# Designing a minibinder against the anaerobic ribonucleoside-triphosphate reductase-activating protein

Our target is the anaerobic ribonucleoside-triphosphate reductase-activating protein.

Target sequence: MNYSLIRNCDIANGPGVRVSLFVSGCTHHCPGCFQPETWDFNYGKKFTDETIREILRLLEPNYIDGLTVLGGEPLDERNMDDVWALLDAVRRMGSPEKTVWLYTGSTLEQLRARPYQYGQLTKDILNKVDILVDGPFVEAKKDLRLKFCGSSNQRLIDLRKTEETGKIVLWKEVI

Starting binder: NFIEKLIAARPFLNEKDPEYVRYQYRRYRKNLKRMKEEGASEEALKLLKESFIDILPEFFEWALEQAEKEEKKNQ

Nothing here is measured at the bench; every structure and every effect on binding is a model's prediction.

## 1. Y23Q+S51E

We begin with two binder mutations. Y23, on helix 2, rests against target K147 and hydrogen-bonds to E173. S51, on helix 3, hydrogen-bonds to target D10 and the backbone of I11.

For binding, Y23Q+S51E is predicted to be strongly detrimental, so the starting design remains our incumbent, the best so far. Q23 only grazes K147. E51 forms a salt bridge with target R7, but gives up the serine's hydrogen bonds and brings negative charge close to D10. Either mutation could be responsible.

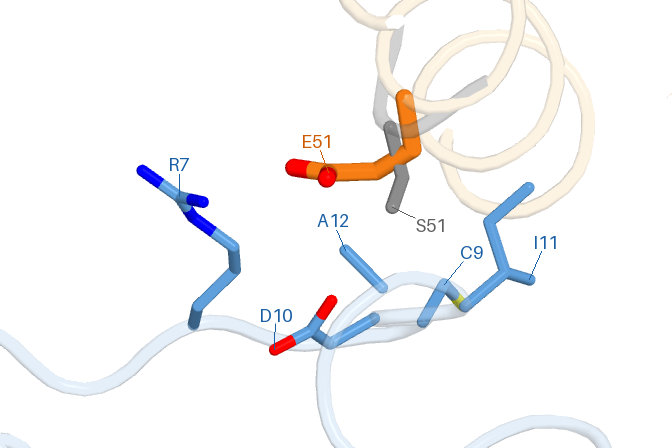
S51E beside target R7, D10 and I11, with the old side chain gray, the new one orange and target residues blue. Throughout, dashed lines are the polar contacts of just the one model drawn; the discussion ignores those that don't recur across predictions.

## 2. Y20T

Binder Y20, on helix 2, lies against target R145 and hydrogen-bonds to the backbone of L144.

This variant's predicted grip is tighter than before, and it becomes the incumbent. T20 still touches R145 but loses the hydrogen bond. Perhaps a smaller residue sits more easily against this loop; the contacts alone don't explain the gain.

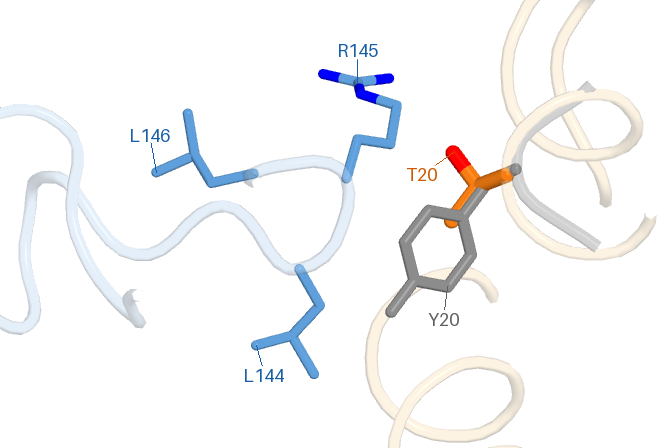
Y20T with target L144, R145 and L146.

## 3. Y25L

Binder Y25 is also on helix 2, but makes no lasting contact with the target.

When Y25L enters the incumbent, predicted binding declines, and we keep tyrosine. Leucine doesn't engage the target either, yet binder D17 loses its salt bridge to target R145, and binder E58 leaves F34 and L144. The effect is presumably indirect, perhaps through how the helices sit together.

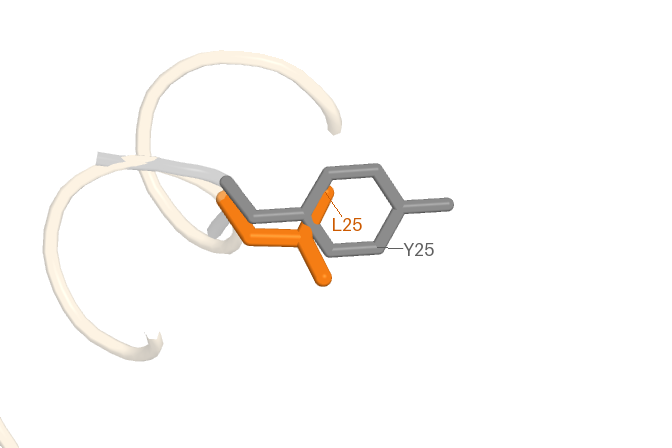
Y25L, with no target residue near enough to draw.

## 4. R27F+L48I

Binder R27, on helix 2, hydrogen-bonds to the backbone of target I11 and G14, and leans on I11 and F148. Binder L48, on helix 3, touches target V17.

The model finds R27F+L48I strongly detrimental, and the incumbent stands. F27 contacts target I11, P15, G16 and F148 without hydrogen bonds, while I48 trades V17 for I11. A rigid ring may fit this loop poorly, or the shift at 48 may be costly.

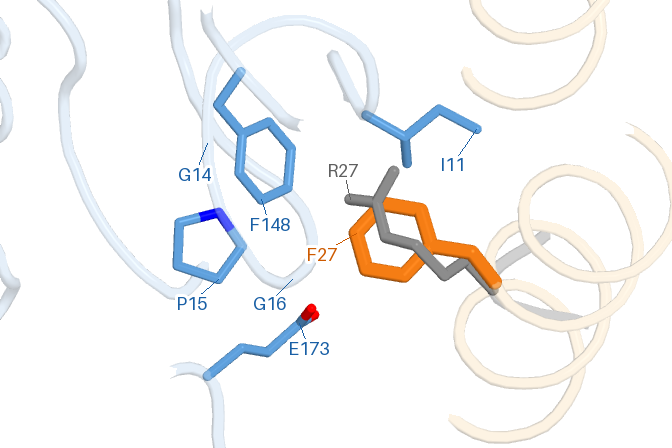
R27F among target I11, G14, P15, G16 and F148.

## 5. N31L+A44N

Binder N31, on helix 2, sits against target G16 and V17. Binder A44, on helix 3, only brushes C9 and Y63.

The modelled grip is essentially no tighter or looser, so neither mutation is kept. L31 adds contact with target I11, while N44 settles against C9 and hydrogen-bonds to Y63. These additions may be worth little, or one mutation may offset the other.

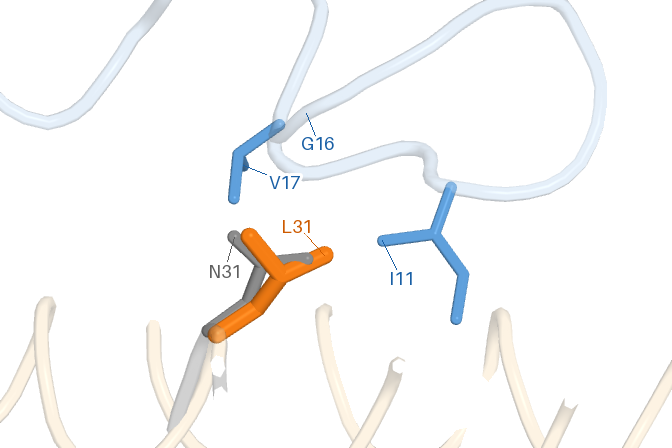
N31L beside target I11, G16 and V17.

## 6. R27H+N31Q

Now we change two helix 2 neighbours: R27, with its hydrogen bonds to the target backbone, and N31, over target G16 and V17.

With R27H+N31Q, predicted binding declines sharply, and we drop both. H27 touches only I11, while Q31 keeps the asparagine's partners. Farther off, binder D17 loses its salt bridge and binder F59 leaves target L144. The pair seems to unsettle the wider interface.

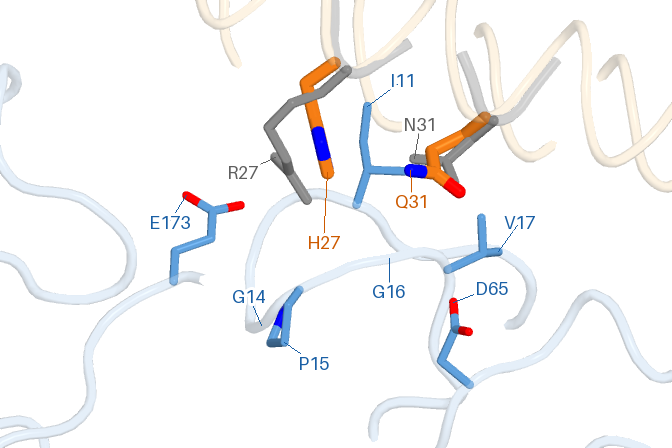
R27H+N31Q near target I11, G14, G16 and V17.

## 7. P18I+A44N

Binder P18, early in helix 2, has no persistent target contact. A44, again, just skims target C9 and Y63.

For binding, P18I+A44N is predicted to be beneficial, and both join Y20T in the incumbent. N44 again meets C9 and hydrogen-bonds to Y63. I18 stays off the target, though nearby binder K16 now touches R145. Replacing proline may adjust the start of the helix, and the asparagine may anchor helix 3, but neither mutation is tested alone.

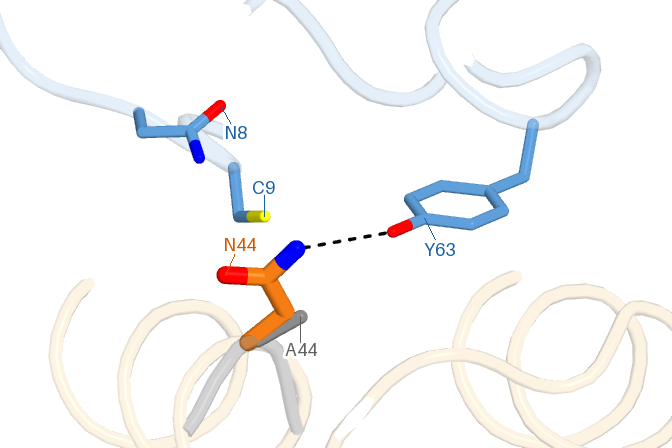
A44N with target N8, C9 and Y63.

## 8. R34D+W62N

Binder R34, on helix 2, forms a salt bridge with target D65, lies along Y63 and hydrogen-bonds to its backbone. Binder W62, on helix 3, covers the target loop from K142 to R145.

The predicted grip is looser, so the incumbent stays. D34 drops out of contact, as we might expect of a short acid near D65, and N62 reaches only L144. Both losses plausibly matter, but we can't divide the cost.

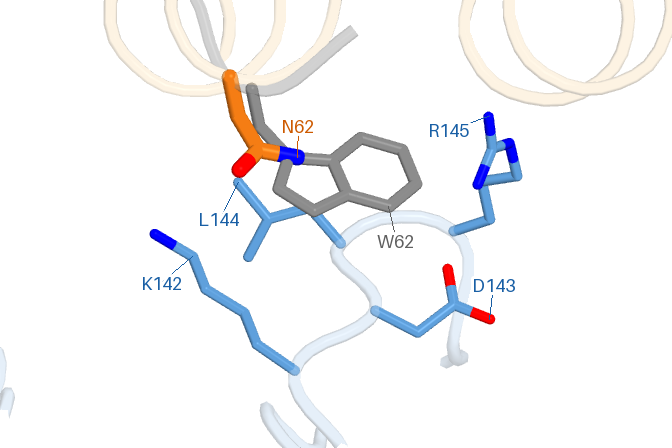
W62N against target K142, D143, L144 and R145.

## 9. S51L

Next we change binder S51 alone, the serine that hydrogen-bonds to target D10 and I11.

When S51L is introduced, computed binding declines, and serine stays. Leucine touches D10, I11 and A12, but its side chain cannot hydrogen-bond. Binder D54 also loses its salt bridge to target R7. This spot probably suits a small polar residue.

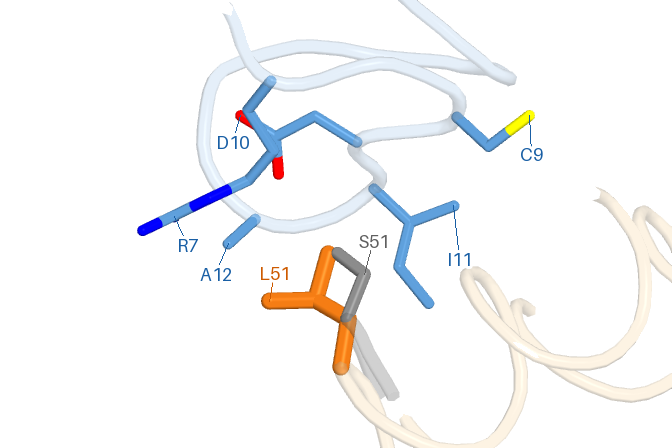
S51L beside target R7, D10, I11 and A12.

## 10. R27F+N44Q

Binder R27 bonds to the target backbone at I11 and G14, while binder N44 touches C9 and hydrogen-bonds to Y63.

R27F+N44Q is predicted to be detrimental, and we keep neither. Q44 preserves the asparagine's interactions, while F27 lies against target I11, P15 and G16. Suspicion falls on the ring, since all three variants with a ring here lose ground, though each carries a second mutation.

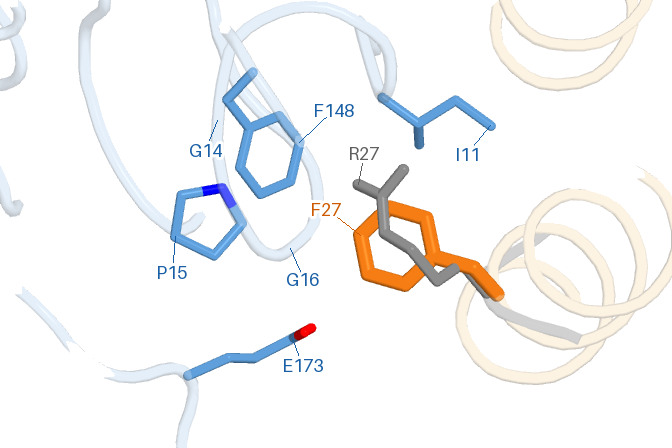
R27F near target I11, P15, G16 and F148.

## 11. R27M

Here only binder R27 changes, the residue spanning target I11, G14 and F148.

The modelled grip is about as tight as before, and the incumbent keeps arginine. Yet methionine makes no sustained target contact at all. So the missing hydrogen bonds are unlikely to explain the earlier declines by themselves. Ring shape, or the accompanying mutations, fits the evidence better.

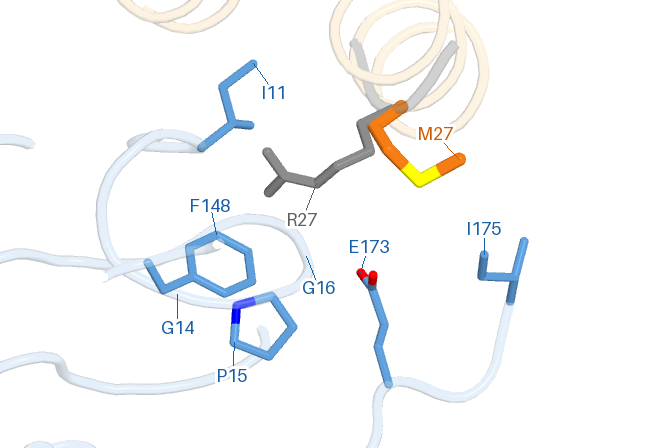
R27M with target I11, G14, P15, G16 and F148.

## 12. E58D

Binder E58, on helix 3, rests against target F34 and L144.

With E58D in the incumbent, predicted binding declines, so glutamate remains. Aspartate has the same charge but is one carbon shorter; it loses F34 and scarcely reaches L144. That suggests reach matters here.

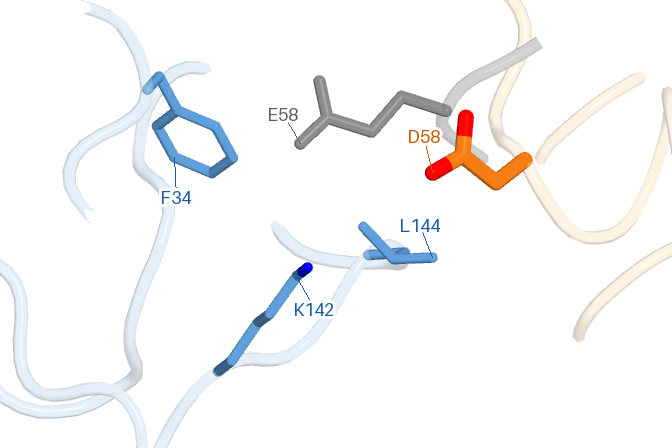
E58D near target F34, K142 and L144.

## 13. L47S

In the incumbent, binder L47 on helix 3 touches target C9.

For binding, L47S is predicted to be neutral, and we don't adopt it. Serine still meets C9, and binder N44 gains a hydrogen bond to target N8. The leucine's bulk appears dispensable.

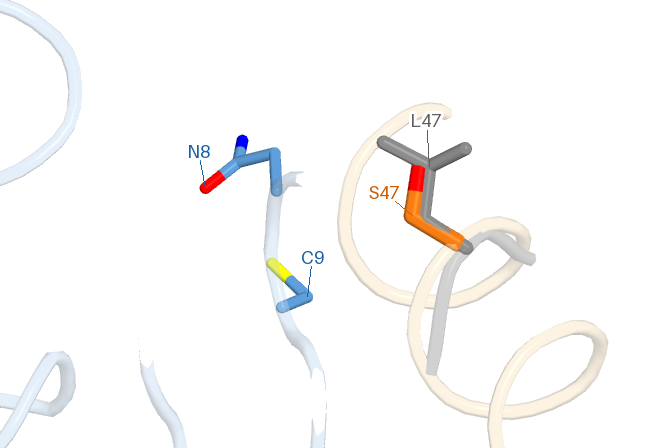
L47S beside target N8 and C9.

## 14. E58M

We return to binder E58 and its nonpolar partners, target F34 and L144.

The predicted grip is no tighter or looser, and the incumbent is unchanged. Methionine, long but uncharged, keeps both contacts. Set this beside E58D, and length seems to count for more than charge.

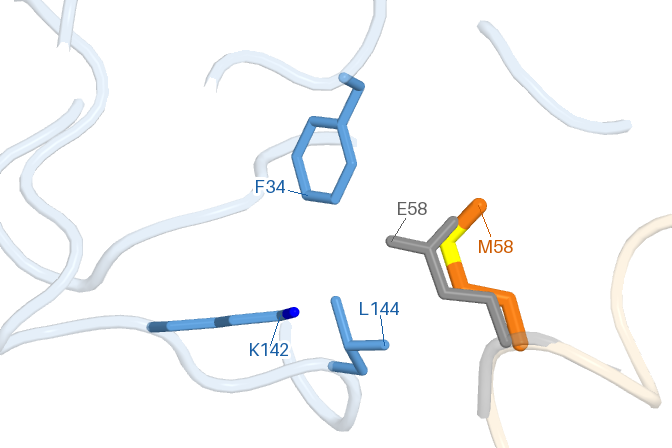
E58M near target F34, K142 and L144.

## 15. E38Y+S51P

Binder E38, on helix 2, lies against target N62 and Y63 and hydrogen-bonds to the Y63 backbone. S51 supplies the hydrogen bonds to target D10 and I11.

When E38Y+S51P is introduced, modelled binding declines, and both are set aside. Y38 keeps its neighbours but loses the hydrogen bond. P51 falls out of contact, and binder D54, I55 and E58 each lose an interaction. Proline may distort helix 3, although the tyrosine could share the cost.

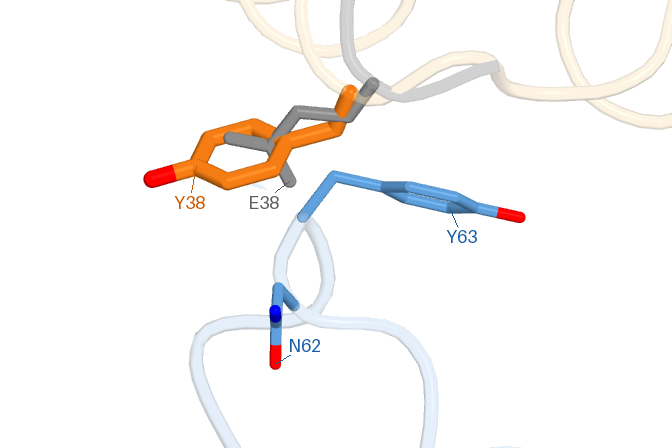
E38Y with target N62 and Y63.

## 16. K16R

Binder K16, on helix 2, leans against target R145.

The model calls K16R neutral for binding, so lysine stays. Arginine keeps the contact, with its positive charge close to that of R145. Exchanging one long basic residue for another probably changes little.

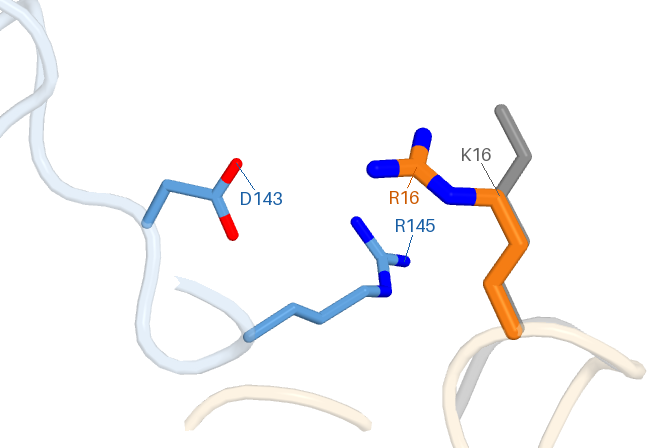
K16R beside target D143 and R145.

## 17. D17W

Next door, binder D17 forms a salt bridge with target R145.

This variant's predicted grip is looser, and we retain aspartate. Tryptophan lies against R145 but cannot pair with its charge, and binder K16 and F59 both lose touch with that arginine. An aromatic surface seems a poor substitute for the salt bridge.

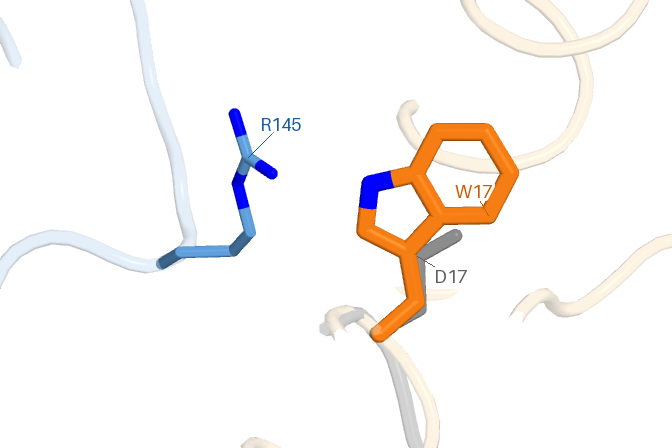
D17W with target R145.

## 18. D17W+M35I

Along with D17, the partner of target R145, we change binder M35, which reaches from helix 2 to target C9, V17 and Y63.

With D17W+M35I, predicted binding declines, and the incumbent stands. W17 again touches R145 without a salt bridge, and the shorter, branched I35 loses C9. Since D17W is unfavorable alone, we can't say whether M35I adds to the cost.

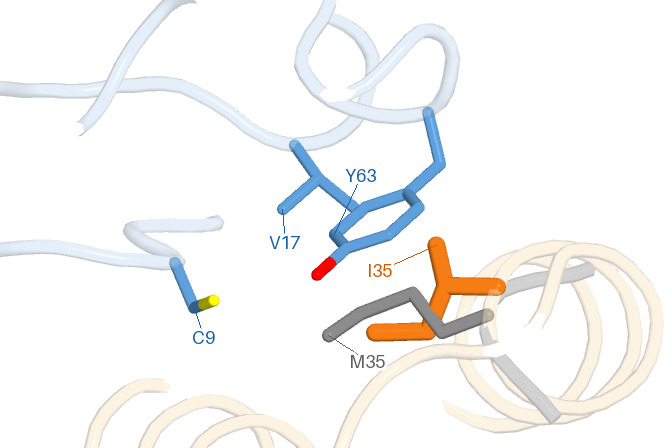
M35I among target C9, V17 and Y63.

## The resulting design

Our best design carries P18I, Y20T and A44N. It is predicted to bind far better than the start, and its interface is modelled with confidence.

Final binder: NFIEKLIAARPFLNEKDIETVRYQYRRYRKNLKRMKEEGASEENLKLLKESFIDILPEFFEWALEQAEKEEKKNQ

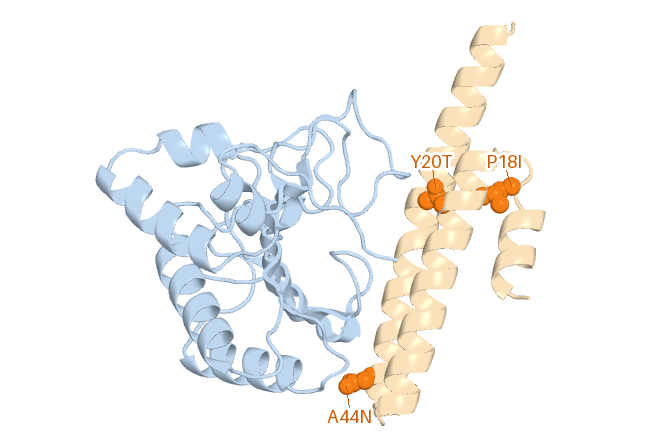
The whole final complex, with the target pale blue, the binder pale orange and the side chains that differ from the start as orange spheres.

So what does this target want? Around target R145, the predictions favor an acid at binder 17 and threonine over tyrosine at 20. Beside target D10 and I11, they favor a small hydrogen-bonding serine at 51. Against target F34 and L144, they favor a long side chain at 58, charged or not. Isoleucine at 18 and asparagine at 44 are favored as a pair.

With less certainty, because these residues change only in pairs, the predictions favor keeping binder Y23 against target K147 and E173, R34 and E38 around target Y63, and W62 across the K142 to R145 loop. Away from the interface, binder Y25 is preferred to leucine.

There is predicted room for methionine at binder 27, serine at 47 and arginine at 16. The choices to avoid, as modelled, are tryptophan at 17, aspartate at 58, leucine at 51, probably glutamate or proline there too, and possibly rings at 27.